Biochemist: This site mixes exposed hydrophobic side chains with charged ones and a strand whose backbone needs hydrogen-bond partners. How does a small protein satisfy them all?

Structural biologist: That is the problem posed by the regulator of CFA/I fimbriae, from Enterobacteriaceae. Every structure and binding effect here is predicted, not measured.

Biochemist: The target sequence is: MFINLNTASLNEFIRRDSEWLSAVKGKQVVLIAARKSEALANYWYYNSDIRGVVYVGLSRDIRKELAYVINGRFLRKDIKKDKITDREMKIIRMTAQGMQPKSIARIENCSVKTVYTHRRNAEAKLYSKIYKLVQ

The starting minibinder, of 66 residues, is: MFEKALKALENPKKAPQVKTLEEAVKAIKKAEKNGESGVVFSIPAPGSDDEPKPYIIFIVMDPPSN

The predicted pose of the binder on its target:
Amino acid sequence: MFINLNTASLNEFIRRDSEWLSAVKGKQVVLIAARKSEALANYWYYNSDIRGVVYVGLSRDIRKELAYVINGRFLRKDIKKDKITDREMKIIRMTAQGMQPKSIARIENCSVKTVYTHRRNAEAKLYSKIYKLVQ
Amino acid sequence: MFEKALKALENPKKAPQVKTLEEAVKAIKKAEKNGESGVVFSIPAPGSDDEPKPYIIFIVMDPPSN
Repeated sequence: MFINLNTASLNEFIRRDSEWLSAVKGKQVVLIAARKSEALANYWYYNSDIRGVVYVGLSRDIRKELAYVINGRFLRKDIKKDKITDREMKIIRMTAQGMQPKSIARIENCSVKTVYTHRRNAEAKLYSKIYKLVQ
Repeated sequence: MFEKALKALENPKKAPQVKTLEEAVKAIKKAEKNGESGVVFSIPAPGSDDEPKPYIIFIVMDPPSN
């Protein structure tokens, strides 16, 4: 089953990821990630029963990667470098819910500077400002 | 789109289906070209005859470019 994520619907997948990731359980789900969403897809792959991630782009052989997945093989990928961290994901979810950085800092028992640092690191991995993801 | 994707995950048989690798590639490229998110489709896993064929569910993730 193929699900394509874009624009405002990505907000829903971010802030309600516990719901759709629970529905992934017991099913063969593969994410198709554009370059800007690779770090999110890697986070979800690492933290769920998602079978694999296929990265799309001009330099990628999507046909070969899809054939591997369809034939029961997982795609190898290096997720250490381009993965949203657990802390970054918490901050992204709270931002997607409309929480202000000061409120997030209070909940996370950290400084507002720390919230902005994690947000900035996540934005670099996503090639996008967080406010564009959560609108 | 989130609700459509969630319903498709809960009942894969009702999700739009592609039958070949080439159809899957075309569907992904079309969704990418159109800037569409949450396009859900399934493909029967080849070579499995022992149980109802498993479905492979793909979710394309592309944050907004603007």

How does it sit?

Structural biologist: Its first helix lies against target Phe13 and Trp20, its second against target Arg63 and Leu66, and its second strand pairs with the target backbone at Val30 and Ile32.

Biochemist: All mutations are in the binder. What does methionine in place of Ile43, in the first strand, do?

Structural biologist: It is computed to be favorable, and becomes the working design. Ile43 touches target Phe2 and Ile70, whereas methionine keeps only Ile70. The pose shifts, bringing binder Ile59 and Met61 onto target Phe13, so the benefit may be indirect.

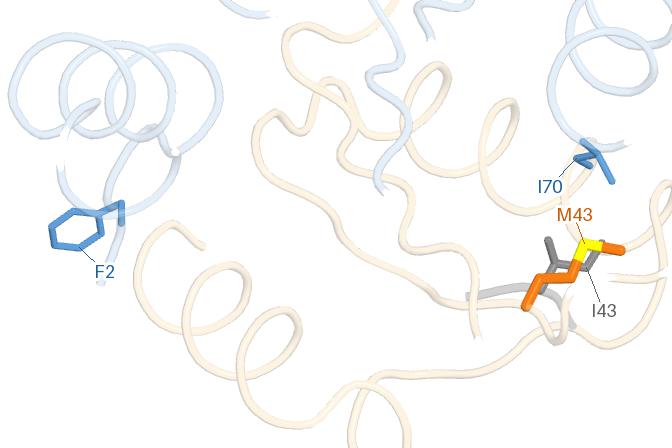
Methionine in place of Ile43 near target Phe2 and Ile70, with the old side chain gray, the new orange and target residues blue. The close-ups each come from a single predicted structure, whose polar contacts are dashed; the text goes by what most predictions agree on, which may be fewer bonds.

Biochemist: What about isoleucine in place of Leu21, leucine in place of Ser37, valine in place of Met61 and threonine in place of Asp62?

Structural biologist: This variant is a poorer predicted binder and is dropped. The pose moves. Ile21 adds target Ile70 and Thr62 meets target Ala34, but Leu37 trades a hydrogen bond for packing, and the shorter Val61 loses target Phe13 and Leu31. No single mutation can be blamed.

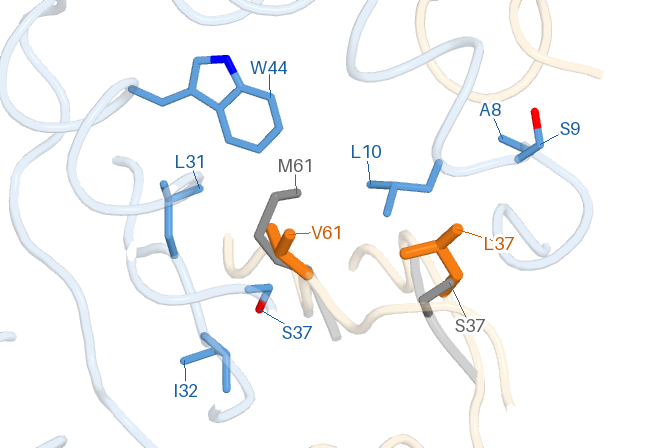
Valine in place of Met61 and leucine in place of Ser37, with target Ser9, Leu10, Leu31 and Trp44.

Biochemist: And valine in place of both Leu9, in the first helix, and Met61, in the second strand?

Structural biologist: The modelled interface deteriorates sharply. Val9 still touches target Ala23 and Val24 but loses the backbone hydrogen bond to target Lys27. Val61 again falls short of target Phe13, suggesting that reach matters there, though either mutation could be responsible.

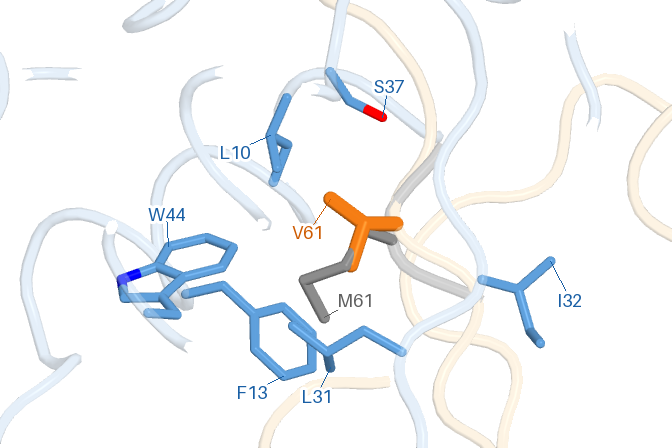
Valine in place of Met61, with target Phe13, Leu31 and Trp44.

Biochemist: Suppose we have isoleucine in place of Ala24 and aspartate in place of Pro63.

Structural biologist: The modelled interface improves, and both are kept. In the second helix, Ile24 packs against target Leu66, which alanine only grazes. In the tail, Asp63 reaches target Lys36, a plausible partner for an acid. Binder Met61 also gains target Trp20. The credit cannot be divided.

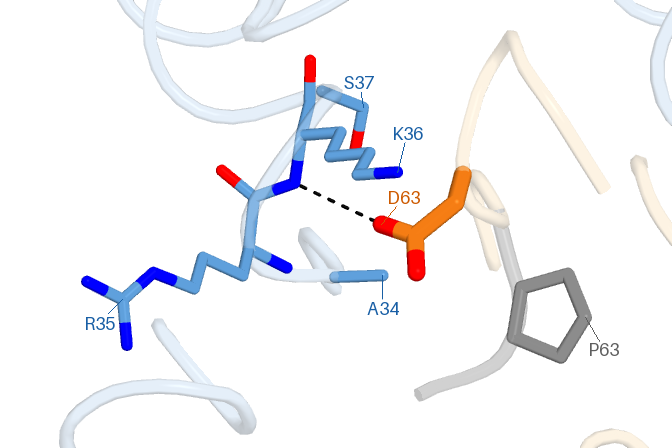
Aspartate in place of Pro63 near target Arg35 and Lys36, with the old binder overlaid on the new pose.

Biochemist: How about arginine in place of Ile57 and tyrosine in place of Phe58, in the pairing strand?

Structural biologist: That is computed to be strongly unfavorable. The pose shifts, Arg57 loses the backbone bonds to target Gln28 and Val30, and Tyr58 holds none of phenylalanine's contacts with target Val30, Ile32, Leu66 and Ile70. Added polarity probably suits this hydrophobic surface badly.

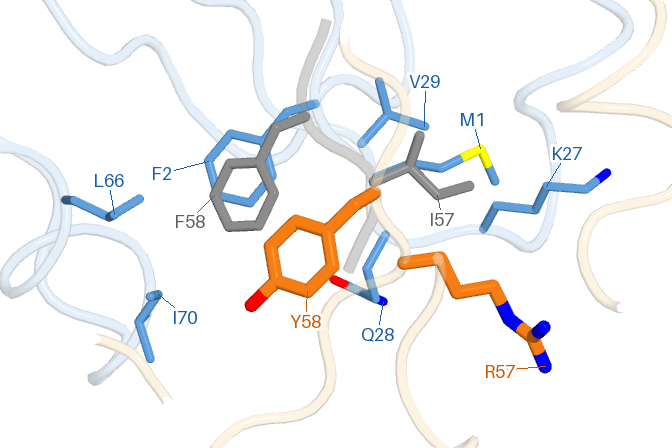
Arginine in place of Ile57 and tyrosine in place of Phe58, with target Gln28, Val29, Leu66 and Ile70.

Biochemist: What of isoleucine in place of both Leu21 and Glu32, in the second helix?

Structural biologist: This is a better predicted binder and becomes the working design. Ile21 retains target Leu66 and Ala67 and adds Arg63, whose long side chain offers nonpolar surface. Position 32 only brushes target Val56 either way, though removing its charge could contribute.

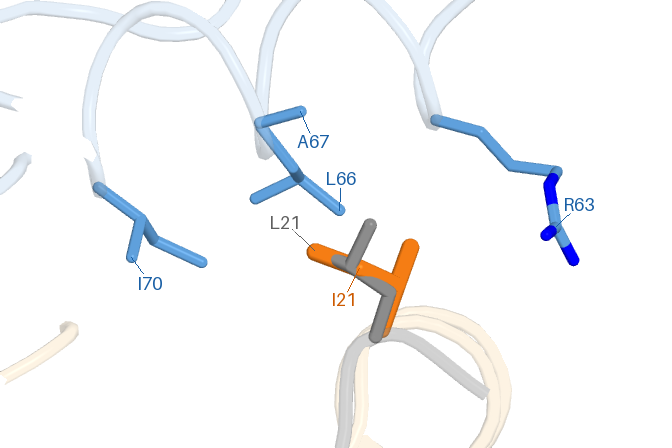
Isoleucine in place of Leu21, with target Arg63, Leu66, Ala67 and Ile70.

Biochemist: And isoleucine in place of Leu9, with aspartate in place of Pro64?

Structural biologist: The variant is a much poorer predicted binder. The pose shifts, and Ile9 keeps target Val24 but loses Ala23 and the bond to Lys27. Asp64 forms a salt bridge with target Lys36, while giving up proline's contacts with target Thr7 and Leu10. A new ion pair guarantees nothing.

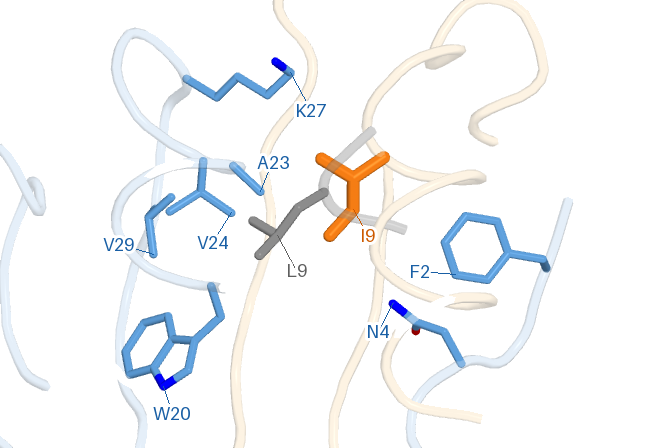
Isoleucine in place of Leu9, with target Ala23, Val24 and Lys27.

Biochemist: What happens with just asparagine in place of Ser65, in the tail?

Structural biologist: The modelled interface deteriorates markedly. Serine hydrogen-bonds to target Lys36, whereas asparagine rests against target Ser128. That small exchange hardly explains so large an effect.

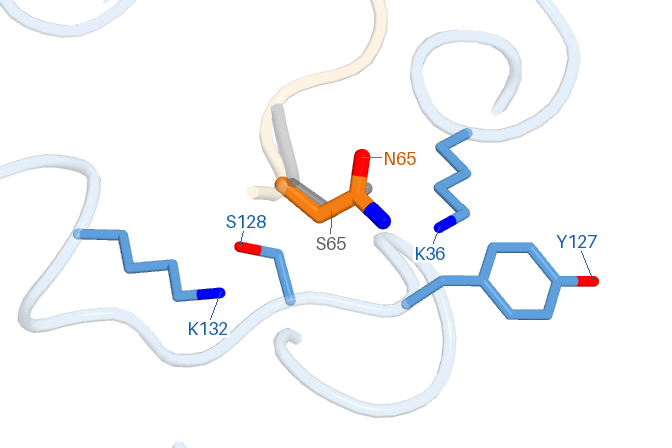
Asparagine in place of Ser65, with target Lys36 and Ser128.

Biochemist: And proline in place of Ser37, in the loop before the first strand?

Structural biologist: It is computed to be very unfavorable. Serine makes a backbone hydrogen bond to target Ser9 and packs against target Leu10; proline does neither. Binder Met61 also loses target Phe13 and Trp20. Proline's rigid ring and missing amide hydrogen may disturb the loop.

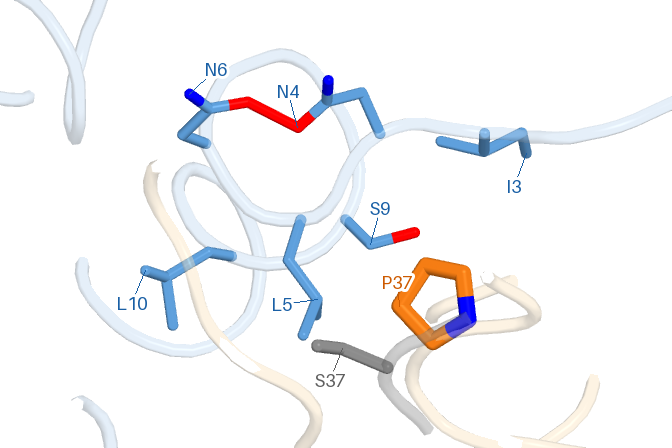
Proline in place of Ser37, with target Leu5, Ser9 and Leu10.

Biochemist: What if lysine in place of Glu10 accompanies asparagine in place of Ser65?

Structural biologist: Predicted binding is essentially unchanged, so the working design stands. Position 10 only skims target Lys27 with either charge, and Asn65 again lacks the bond to target Lys36. Losing that bond evidently need not be costly, and the contacts do not explain the difference.

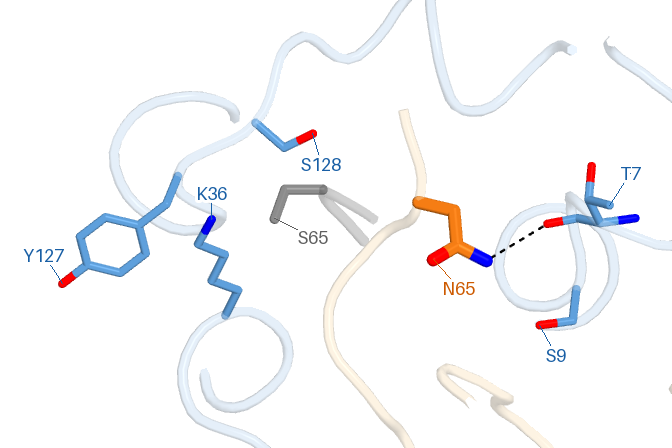
Asparagine in place of Ser65, with target Thr7, Lys36 and Ser128.

Biochemist: How does aspartate in place of Glu22, in the second helix, fare?

Structural biologist: It gives a poorer predicted binder. Both acids form a salt bridge with target Arg63, so the local contacts offer no explanation. Farther away, binder Ser37 loses its bond to target Ser9.

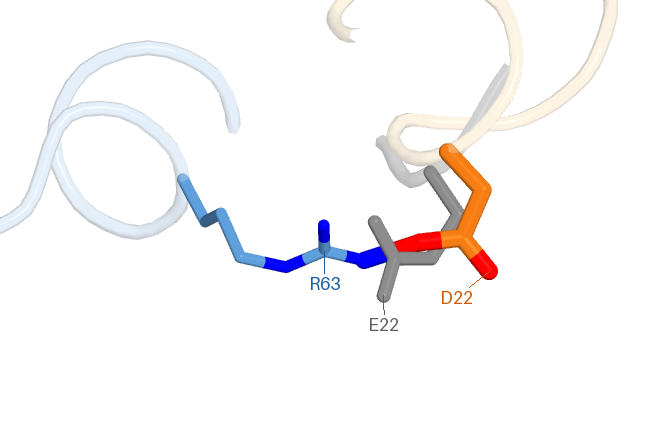
Aspartate in place of Glu22, with target Arg63.

Biochemist: And leucine in place of Val39, in the first strand?

Structural biologist: The modelled interface deteriorates. Valine has no lasting target contact, while leucine reaches target Phe2 and Asn4. But the pose shifts, taking binder Ala5 off target Phe13 and binder Leu9 off target Ala23 and Lys27. The extra reach seems to unseat the first helix.

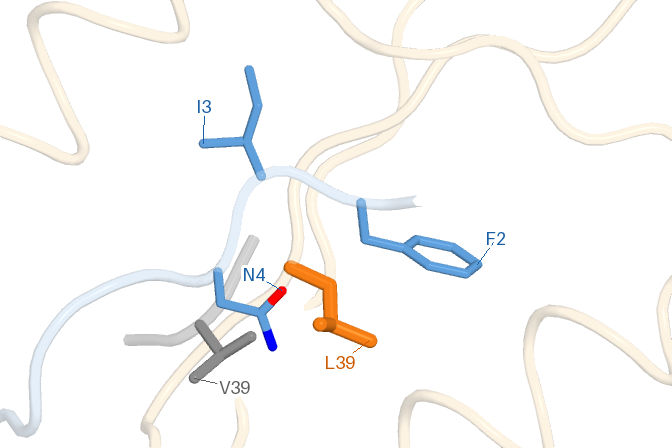
Leucine in place of Val39 near target Phe2 and Asn4, with the old binder overlaid on the new pose.

Biochemist: Consider alanine in place of Glu3, arginine in place of Glu22, and leucine in place of both Ile32 and Ile57.

Structural biologist: Together they are computed to be about neutral, and are not kept. The salt bridges to target Arg16 and Arg63 vanish, suggesting that neither is essential. Leu32 gains target Val56, and Leu57 preserves the strand pairing while losing its packing against target Lys27 and Val29.

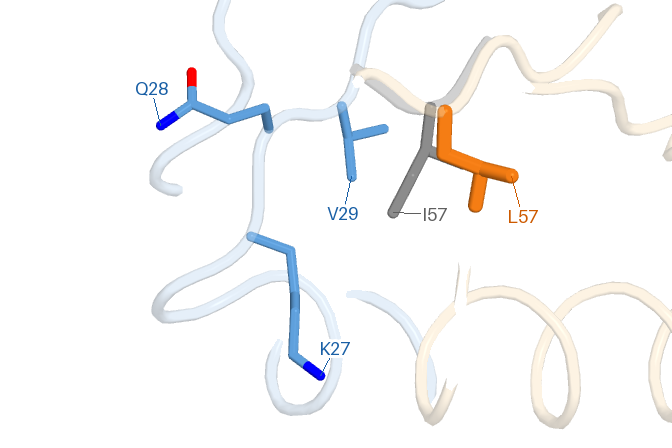
Leucine in place of Ile57, with target Lys27, Gln28 and Val29.

Biochemist: What about histidine in place of Leu6, valine in place of Ile57, serine in place of Asp62 and asparagine in place of Pro64?

Structural biologist: The modelled interface is about as good as before, and the working design stays. His6 still lies against target Trp20, Val57 keeps the strand pairing, and Ser62 keeps the backbone bond to target Ser37. Asn64 exchanges proline's contacts for target Lys132 and Leu133.

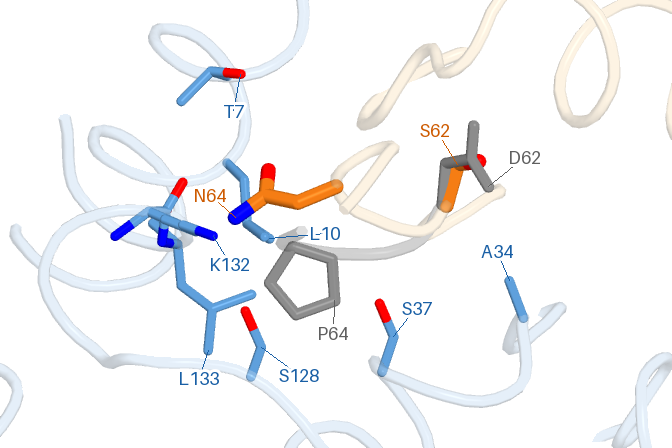
Asparagine in place of Pro64 and serine in place of Asp62, with target Thr7, Ser37, Lys132 and Leu133.

Biochemist: And lysine in place of the binder's Phe2, in the first helix?

Structural biologist: That is computed to be unfavorable. The ring packs among target Glu12, Phe13, Arg16 and Trp20; lysine leaves that patch, and the pose shifts. A flexible cation probably cannot substitute for a flat ring beside aromatics and an arginine.

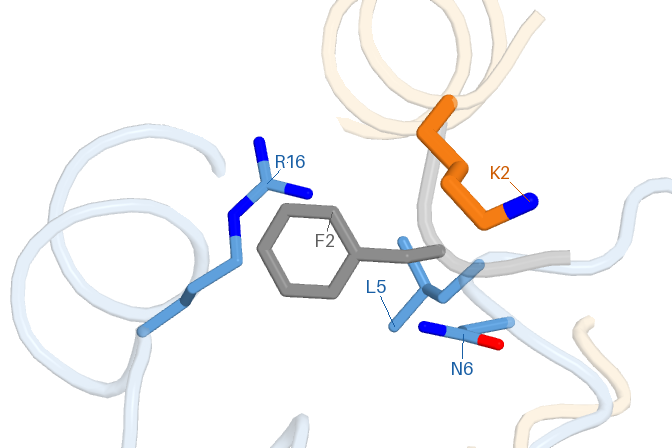
Lysine in place of Phe2, with target Leu5, Asn6 and Arg16 and the old binder overlaid on the new pose.

Biochemist: Now take aspartate in place of Glu22, threonine in place of Ser37, leucine in place of Asp62 and asparagine in place of Ser65.

Structural biologist: This variant is a better predicted binder, and all four carry forward. Asp22 keeps the bridge to target Arg63, and Thr37 exchanges target Ser9 and Leu10 for a hydrogen bond to the backbone of target Ala8. Leu62 and Asn65 give up hydrogen bonds, while binder Met1 and Ile59 gain target Phe13. Asp22 and Asn65 are each unfavorable alone, so the other mutations or the combination presumably compensate.

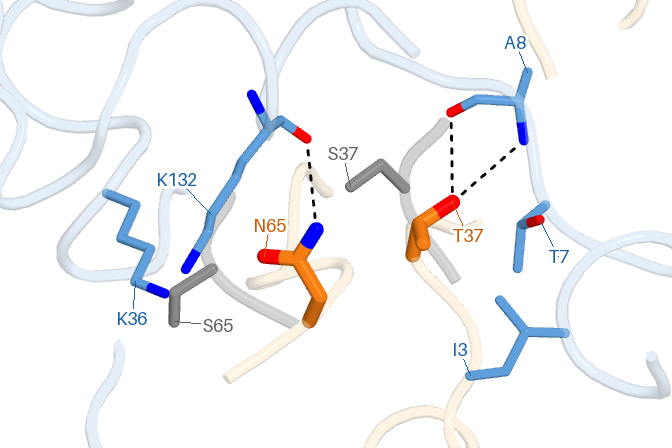
Threonine in place of Ser37 and asparagine in place of Ser65 near target Ala8 and Lys36, with the old binder overlaid on the new pose.

Biochemist: What about valine in place of Ile57 with lysine in place of Val60?

Structural biologist: The modelled interface deteriorates severely. The pose shifts, Val57 loses its pairing with target Gln28 and Val30, and Lys60 scarcely reaches target Ile32, which Val60 packs against. Since Val57 is tolerated in another combination, a charge beside that hydrophobic residue is the likelier cause.

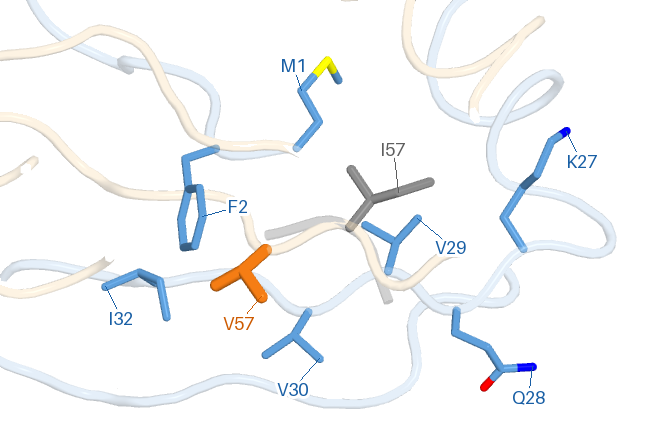
Valine in place of Ile57, with target Gln28, Val29, Val30 and Ile32.

Biochemist: Which design comes out best overall?

Structural biologist: The one carrying Ile21, Asp22, Ile24, Ile32, Thr37, Met43, Leu62, Asp63 and Asn65. It is a far better predicted binder than the start, with a confidently modelled interface.

Its sequence is: MFEKALKALENPKKAPQVKTIDEIVKAIKKAIKNGETGVVFSMPAPGSDDEPKPYIIFIVMLDPNN

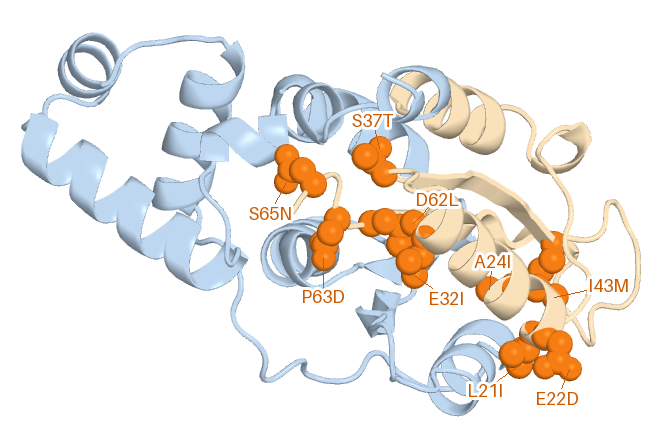
The final complex, with the target pale blue, the binder pale orange and side chains that differ from the start as orange spheres.

Biochemist: So what does this target want?

Structural biologist: The predictions favor a hydrophobic binder strand paired with target Gln28 through Ala34: an aliphatic residue at 57, phenylalanine at 58, isoleucine at 59, valine at 60 and a long methionine at 61, reaching target Phe13 and Trp20. On one flank, they favor binder Phe2 against those same aromatics and Leu9 against target Ala23 and Val24. On the other, they favor binder Ile21 and Ile24 against target Leu66, with Met43 by target Ile70. A small hydroxyl-bearing residue suits binder position 37.

They disfavor proline at 37, leucine at 39 and lysine at 2 and, on the evidence of combined mutations, charges in the pairing strand and valine at 61 or beta-branching at 9. Salt bridges appear secondary to preserving the paired backbone and the hydrophobic packing around it.